The nanobody covered a patch of strands and neighbouring loops on bacterial dTDP-4-dehydrorhamnose 3,5-epimerase, where nonpolar side chains lay beside a glutamate. All structures and binding outcomes here were computed, and none was tested by experiment.

Target sequence: MMKIVATAIPGCYQIITDIRRDDRGSFVKVFHEDIFREHGLATDFREEYYSTSQRNVIRGLHFQTPPHDHAKLVYCTHGAVMDVALDLRKGSPMYGQHITLELSAENGHMLYLPAGLAHGFCSLSDQSLMVYKVTTTYAPNNDGGVLWNSAGIAWPVQDPVMSPRDGTFPALAAFDSPFVYAANAGAGA

Starting nanobody: EVQLVESGGGLVQPGGSLRLSCAASGFTLSDYWMSWVRQAPGKGLEWIGRIFGSGFTDYNPSLQSLVTISRDNSKNTLYLQMNSLRAEDTATYYCARIGVSGGGGFDYWGQGTTVTVSS

Computed backbone of the complex, before any changes:
């Protein structure tokens, strides 16, 4: 049975999948509309993509701004990553704070991020494959980020491989967030 | 209940090697990130390194040539191998479990095992 586990960040959940294994390999159900709806999670995923990354690659910390902000579901189907969510919602009890967890093909864990969080990861394995589902489609004028090493994240790499763009985001301390925390978002209806 | 018990400390000569153990109970070791941390007499805590659930490790850059973290899942035990020990490595050594928090802080600590490097 899929388990939805609260993290320290309100509305951000670890999802523990039910991995079924046999002599052919494995089967993992990652999205089920009824289960997500029953737990108050978004179900209207409008775009899906994946990335492959070499060891010590960092991607992030990414978001889209309103009105093109979105919830995001992420998981790893090959290898392992250290995954990160940073709360950027003004008024959140966790504003400017982050959580980290391991996402891997072996553990089958996923992370659900409500709108207003930045997402990133570091690849722990020689190759990793990350899958993303989002509730709004790509909006290049609303695509942004926070600088990877400006939020107190204990990354497992000192000199990561990154895109030039990811290295140019504002530091968290200089970031003027457009996101606002809605206190009723955790209600279990 | 969660418990972490360090052992294997003692007196060792400079240049020597020592392997410390951390026996975990009340949880499955490989389900969590684990760290080793040390505290020299009169000094603050110094992070040594961590091991991820998948078995990957990262280390304090100043120590990475001297230490290796490993685990034995069948014994639910974490290890710290230390080589080429120096007088400045004299410290109490702790294992700690990393919990989910805003910064990934430690939620459980062992009581420590003392290593003295002396000629």
């Amino acid at each position: 049975m899929m388990k939805i586990v609260a993290t320290a960040i309100p509305g951000c959940y670890q999802i523990i999948t039910d991995i079924r294994r046999d002599d052919r390999g494995s089967f993992v159900k990652v999205f089920h509309e009824d289960i997500f709806r029953e737990h108050g999670l978004a179900t209207d995923f409008r775009e899906e993509y994946y990335s492959t990354s070499q060891r010590n690659v960092i991607r992030g910390l990414h978001f889209q701004t309103p009105p093109h902000d979105h919830a995001k579901l992420v998981y790893c189907t090959h290898g392992a990553v250290m995954d990160v969510a940073l709360d950027l919602r003004k008024g959140s009890p966790m504003y400017g704070q982050h959580i980290t967890l391991e996402l891997s093909a072996e553990n089958g864990h996923m992370l659900y991020l409500p709108a207003g969080l930045a997402h990133g990861f570091c690849s722990l394995s020689d190759q990793s494959l990350m899958v993303y589902k989002v509730t709004t489609t790509y909006a290049p004028n609303n695509d942004g980020g926070v600088l990877w090493n400006s939020a107190g994240i204990a990354w497992p790499v000192q000199d990561p491989v990154m895109s030039p763009r990811d290295g140019t985001f504002p530091a968290l301390a200089a970031f003027d967030s457009p996101f606002v925390y809605a206190a009723n978002a955790g209600a279990g209806a | 209940e969660v418990q972490l018990v360090e052992s294997g400390g003692g007196l060792v000569q400079p240049g020597g090697s020592l392997r410390l153990s951390c026996a975990a109970s009340g949880f499955t070791l490989s389900d969590y990130w684990m760290s080793w941390v040390r505290q020299a007499p009169g000094k603050g805590l110094e992070w040594i390194g961590r091991i991820f659930g998948s078995g990957f490790t990262d280390y304090n850059p100043s120590l990475q040539s001297l230490v290796t973290i490993s685990r034995d899942n069948s014994k639910n035990t974490l290890y710290l191998q230390m080589n080429s020990l120096r007088a400045e490595d004299t410290a109490t050594y702790y294992c700690a479990r990393i919990g989910v928090s805003g910064g990934g802080g430690f939620d459980y600590w062992g009581q420590g095992t003392t290593v003295t490097v002396s000629s």

Numbering runs sequentially along each chain, without an antibody scheme. Every substitution was in the binder, and the starting nanobody served as the first best design so far.

The first candidate combined W33R, S101L and G103L. In CDR1, W33 had rested against target M82, T100, L101 and E102, hydrogen bonding to the last. In CDR3, S101 and G103 had only grazed target A8 and H98, respectively. The predicted effect was strongly negative, and no reliable binding pose emerged. Losing the broad indole ring was a plausible cause, though the three changes were not separated.

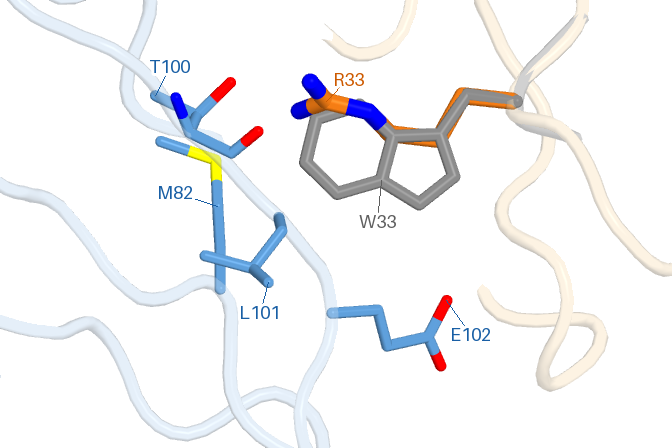
Overlay of W33R near target M82, T100, L101 and E102, with the old side chain gray, the new one orange and target residues blue. Each close-up shows one of several predicted models, with close polar atoms joined by dashes; only those that persist from model to model count as bonds in the text.

Next, S101L alone replaced the small serine at the edge of target A8. Computed binding went up, and the substitution was kept. The leucine lay against target V5, T7 and Q14, while its backbone hydrogen bonded to that of target A8. The larger nonpolar side chain probably anchored CDR3 on a surface that serine could hardly reach.

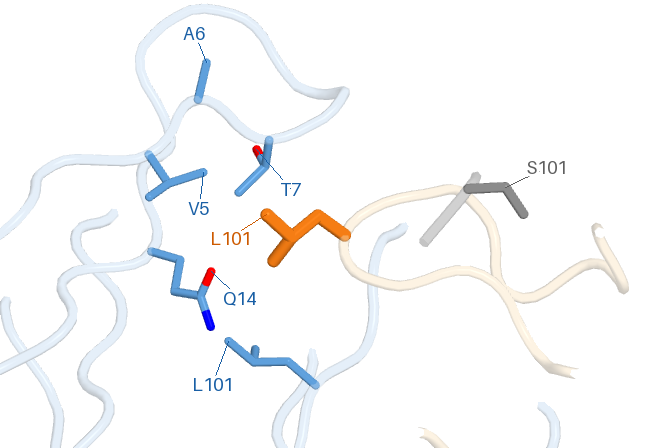
Overlay of S101L among target V5, A6, T7, Q14 and L101.

G53V, F56K and L101S came together. In CDR2, the G53 backbone had hydrogen bonded to target E102, and F56 had covered target R55, L124 and S125. Binder L101 had held the contacts just described. The set was predicted to be severely damaging and gave no dependable pose. It undid the favorable leucine, and crowding at 53 or removing the ring at 56 may have added to the cost.

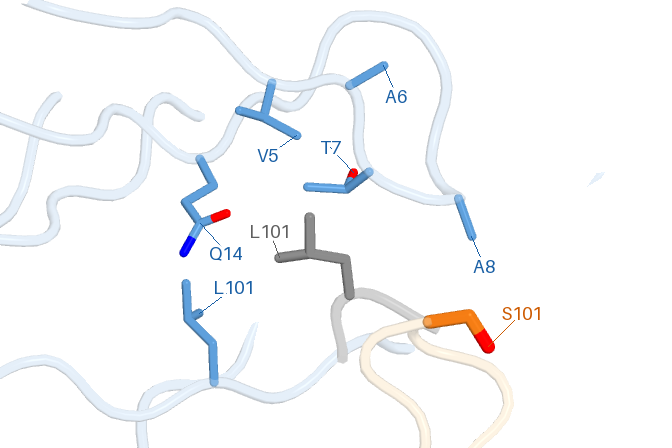
Overlay of L101S beside target V5, T7, A8 and Q14.

F56M exchanged the ring lying on target R55, L124 and S125 for a flexible thioether chain. Computed binding fell sharply from the best design so far. Methionine retained only target L124, and binder S54 lost a hydrogen bond to target E102. Hydrophobicity alone seemed insufficient here, perhaps because a flat ring could span several residues at once.

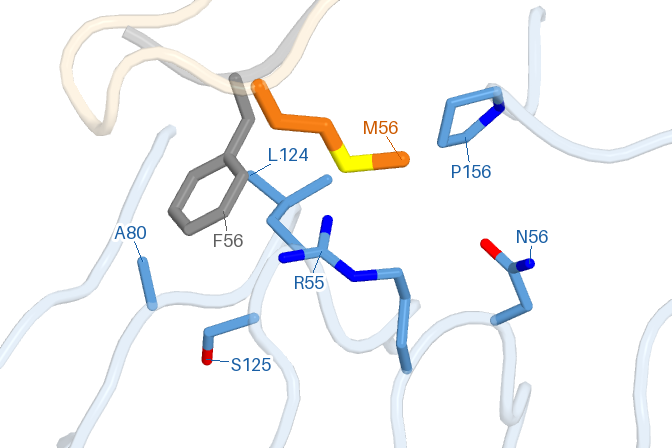
F56M with target R55, N56, L124, S125 and P156.

In CDR2, D58L put a nonpolar side chain in place of the aspartate touching target P156. This was expected to reduce affinity greatly. The binder could not be placed with confidence. Leucine might seem a natural partner for proline, and the aspartate's packing contact did not explain the loss.

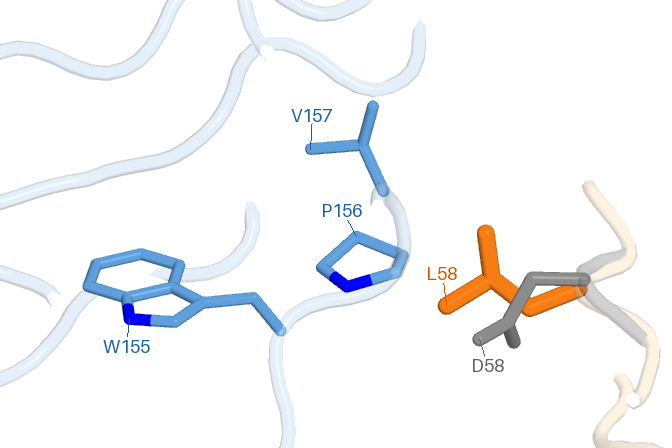
Overlay of D58L beside target W155, P156 and V157.

Another candidate carried F52W, G53Y and F56T, all in CDR2. F52 had sat among target M82, L124 and P156, G53 had bonded to target E102, and F56 had lain across target R55, L124 and S125. The predicted effect was heavily negative, with no trustworthy pose. Extra bulk at 52 and 53, or less coverage at 56, could have been responsible.

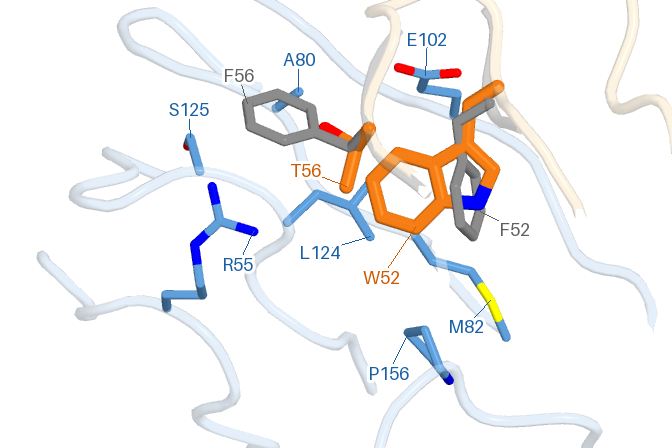
Overlay of F52W and F56T against target R55, M82, L124, S125 and P156.

W33N shortened the residue that spanned target M82, T100, L101 and E102. Computed binding dropped steeply, and the pose became uncertain. Asparagine can donate a hydrogen bond, as tryptophan did to target E102, but offers far less surface. The indole's broad contact with the strands therefore appeared important.

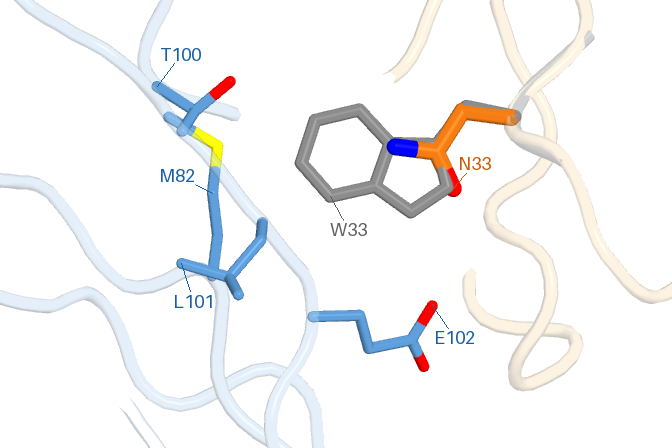
Overlay of W33N facing target M82, T100, L101 and E102.

With F52V, a small branched side chain replaced the ring among target M82, L124 and P156. The change was predicted to be highly damaging, and no convincing complex formed. Valine was probably too short to bridge these three nonpolar residues.

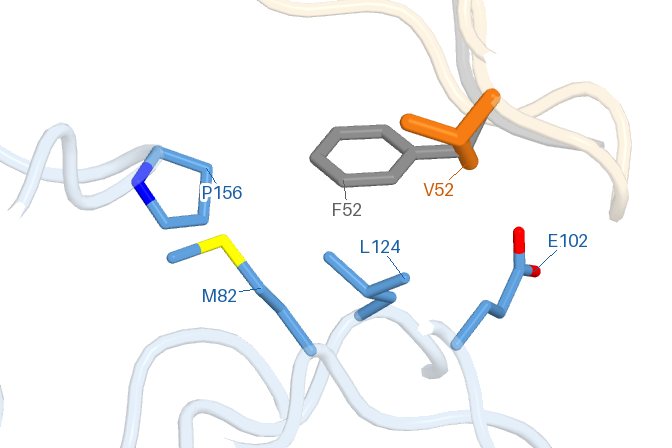
Overlay of F52V near target M82, E102, L124 and P156.

G53T added a side chain where glycine had met target E102 through its backbone. Computed binding went down. Threonine preserved the backbone hydrogen bond and added another to the same glutamate, so the contacts did not account for the decline. Glycine may have allowed a loop shape that larger residues strained.

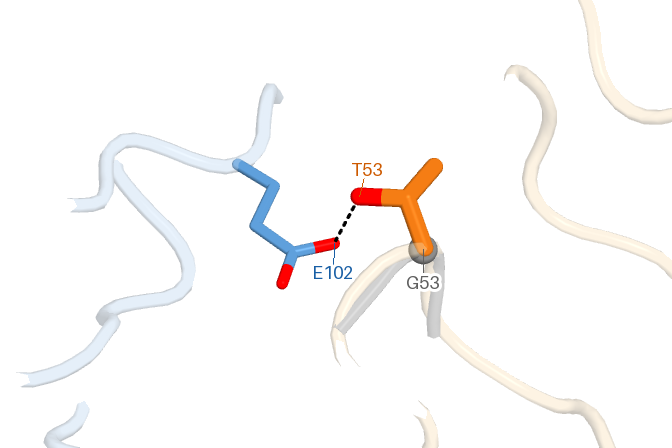
G53T beside target E102.

R50K, G53L and D58A followed as a set. In CDR2, R50 had hydrogen bonded to the backbone of target A154, while G53 had engaged target E102 and D58 had touched target P156. The candidate was expected to reduce affinity by a wide margin. K50 merely brushed target M82 and A154, L53 kept the backbone bond and leaned on target E102, and A58 still met target P156. Lysine's shorter reach may have cost the bond to target A154, but no single substitution could be blamed.

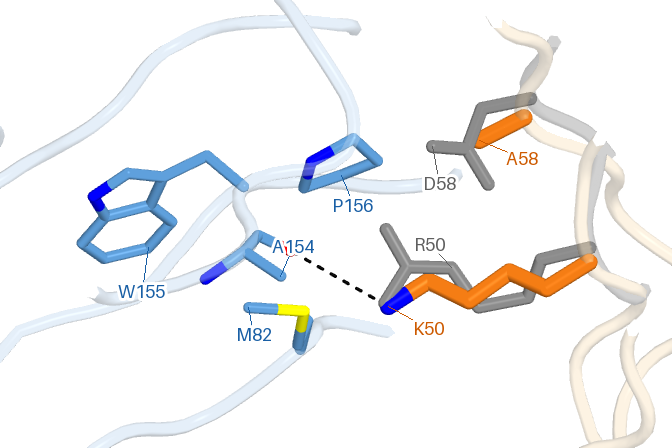
R50K and D58A with target M82, A154, W155 and P156.

The next candidate joined S54A, F56Y and V100T. In CDR2, S54 had hydrogen bonded to target E102 through both backbone and side chain, and F56 had covered target R55, L124 and S125. V100 in CDR3 had made no lasting contact. The combination was predicted to be advantageous, and all three were carried forward alongside S101L. A54 kept only the backbone bond, Y56 touched the same residues as phenylalanine, and binder T100 still had no steady partner. The serine hydroxyl thus seemed dispensable, although the contacts did not reveal the source of the gain.

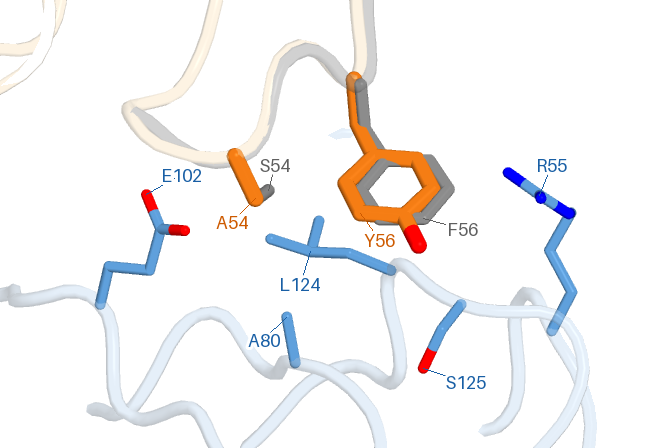
F56Y and S54A near target R55, A80, E102, L124 and S125.

W33D, R50L and G103R changed all three CDRs. W33 had covered the target strands around M82 and E102, R50 had bonded to target A154, and G103 had lightly touched target H98 and I99. Computed binding fell far below the best design so far, leaving no reliable pose. Aspartate at 33 removed the ring and might have repelled target E102, though the other substitutions could also have contributed.

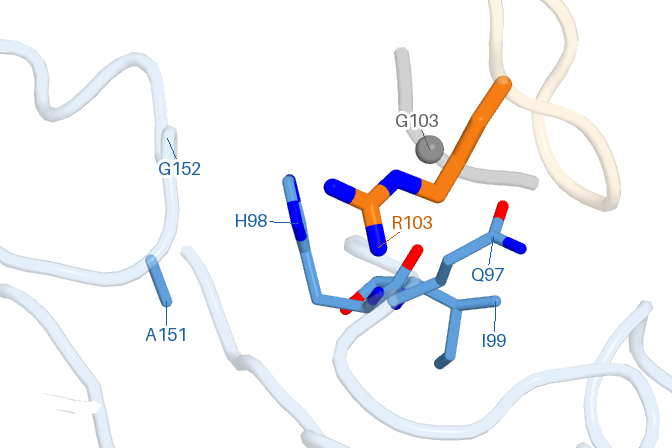
Overlay of G103R near target Q97, H98, I99, A151 and G152.

F52L placed an aliphatic side chain where phenylalanine had contacted target M82, L124 and P156. Its predicted effect was strongly negative, and the binder's placement was uncertain. Leucine is longer than valine, yet neither could stand in for phenylalanine, which suggested that the site favored the ring's size and flat shape.

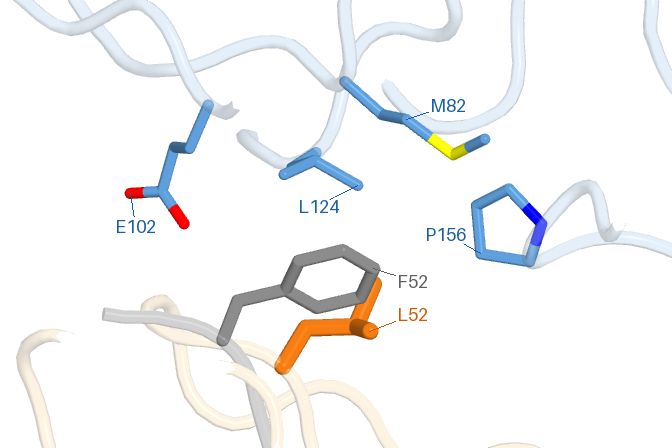
F52L among target M82, E102, L124 and P156.

A54H introduced an imidazole where alanine had offered only a backbone hydrogen bond to target E102. It was expected to enhance affinity, and this candidate became the best design so far. Histidine retained the bond and reached target A80 and S125. Binder Y56 gave up target S125 but gained contact with target P156 and a hydrogen bond to target N56, while binder framework residue P61 lost contact with target Q158. The histidine probably filled unused space and let the tyrosine settle differently.

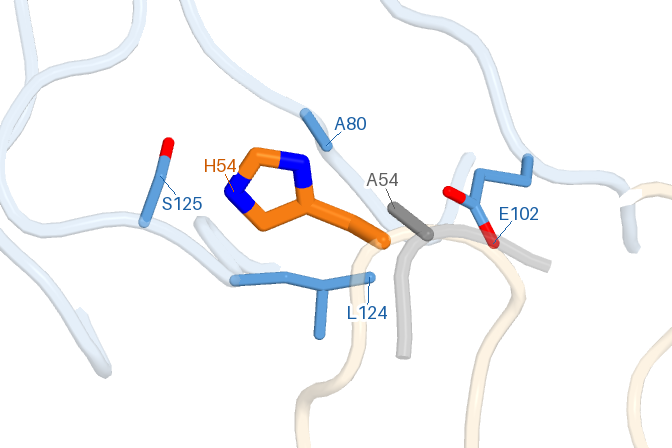
A54H beside target A80, E102, L124 and S125.

F52P, D58T and G102N were then combined. F52 had occupied the target M82, L124 and P156 cluster, D58 had touched target P156, and G102 in CDR3 had shared a backbone-to-backbone hydrogen bond with target T100. Computed binding went down sharply, with no credible pose. Loss of the ring fit the earlier results at 52, but proline's rigidity or either accompanying change may also have mattered.

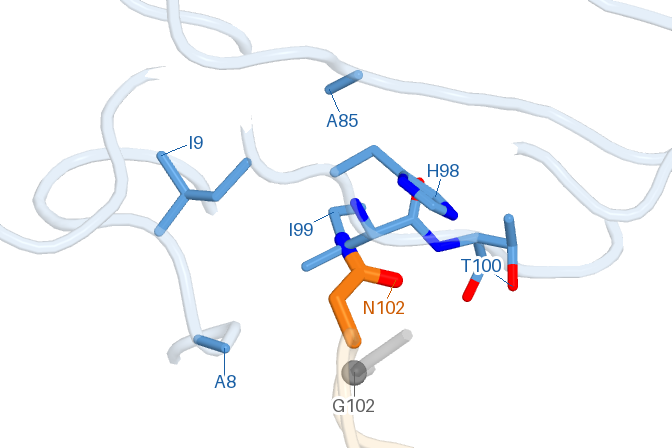
Overlay of G102N near target A8, I9, H98, I99 and T100.

The best design overall carried S54H, F56Y, V100T and S101L. Its predicted binding was far better than that of the start, and its interface was modelled with confidence.

Final nanobody: EVQLVESGGGLVQPGGSLRLSCAASGFTLSDYWMSWVRQAPGKGLEWIGRIFGHGYTDYNPSLQSLVTISRDNSKNTLYLQMNSLRAEDTATYYCARIGTLGGGGFDYWGQGTTVTVSS

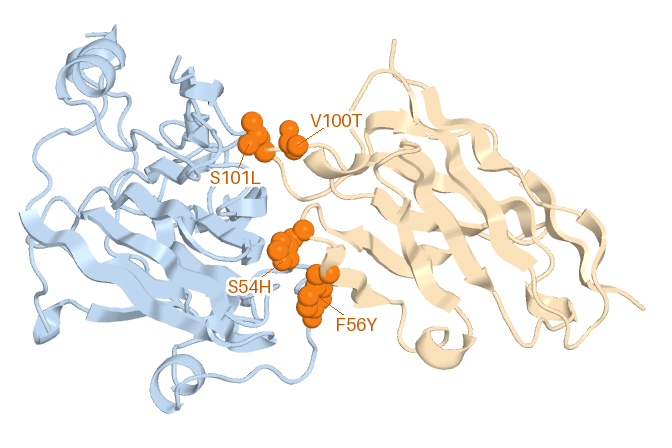
The whole final complex, with the target pale blue, the binder pale orange and side chains differing from the start as orange spheres.

For this target, the predictions favored an aromatic core on the binder: W33 across the strands and bonded to target E102, F52 among target M82, L124 and P156, and a ring at 56, tyrosine in the best design, against target R55 and L124. They rewarded extending that core with histidine at 54, toward target A80 and S125, and leucine at 101, toward target V5, T7 and Q14. Backbone hydrogen bonds from binder G53, H54, L101 and G102 accompanied this packing.

The predictions also favored keeping glycine at binder position 53 and, for unclear reasons, aspartate at 58. Binder R50, which bonded to the backbone of target A154, was changed only in combinations, as were G102 and G103, so the case for keeping them was less direct. The changes to avoid were replacing the rings at 33, 52 or 56 with nonaromatic side chains, even hydrophobic ones at 52 and 56, adding bulk at 53, and placing leucine at 58.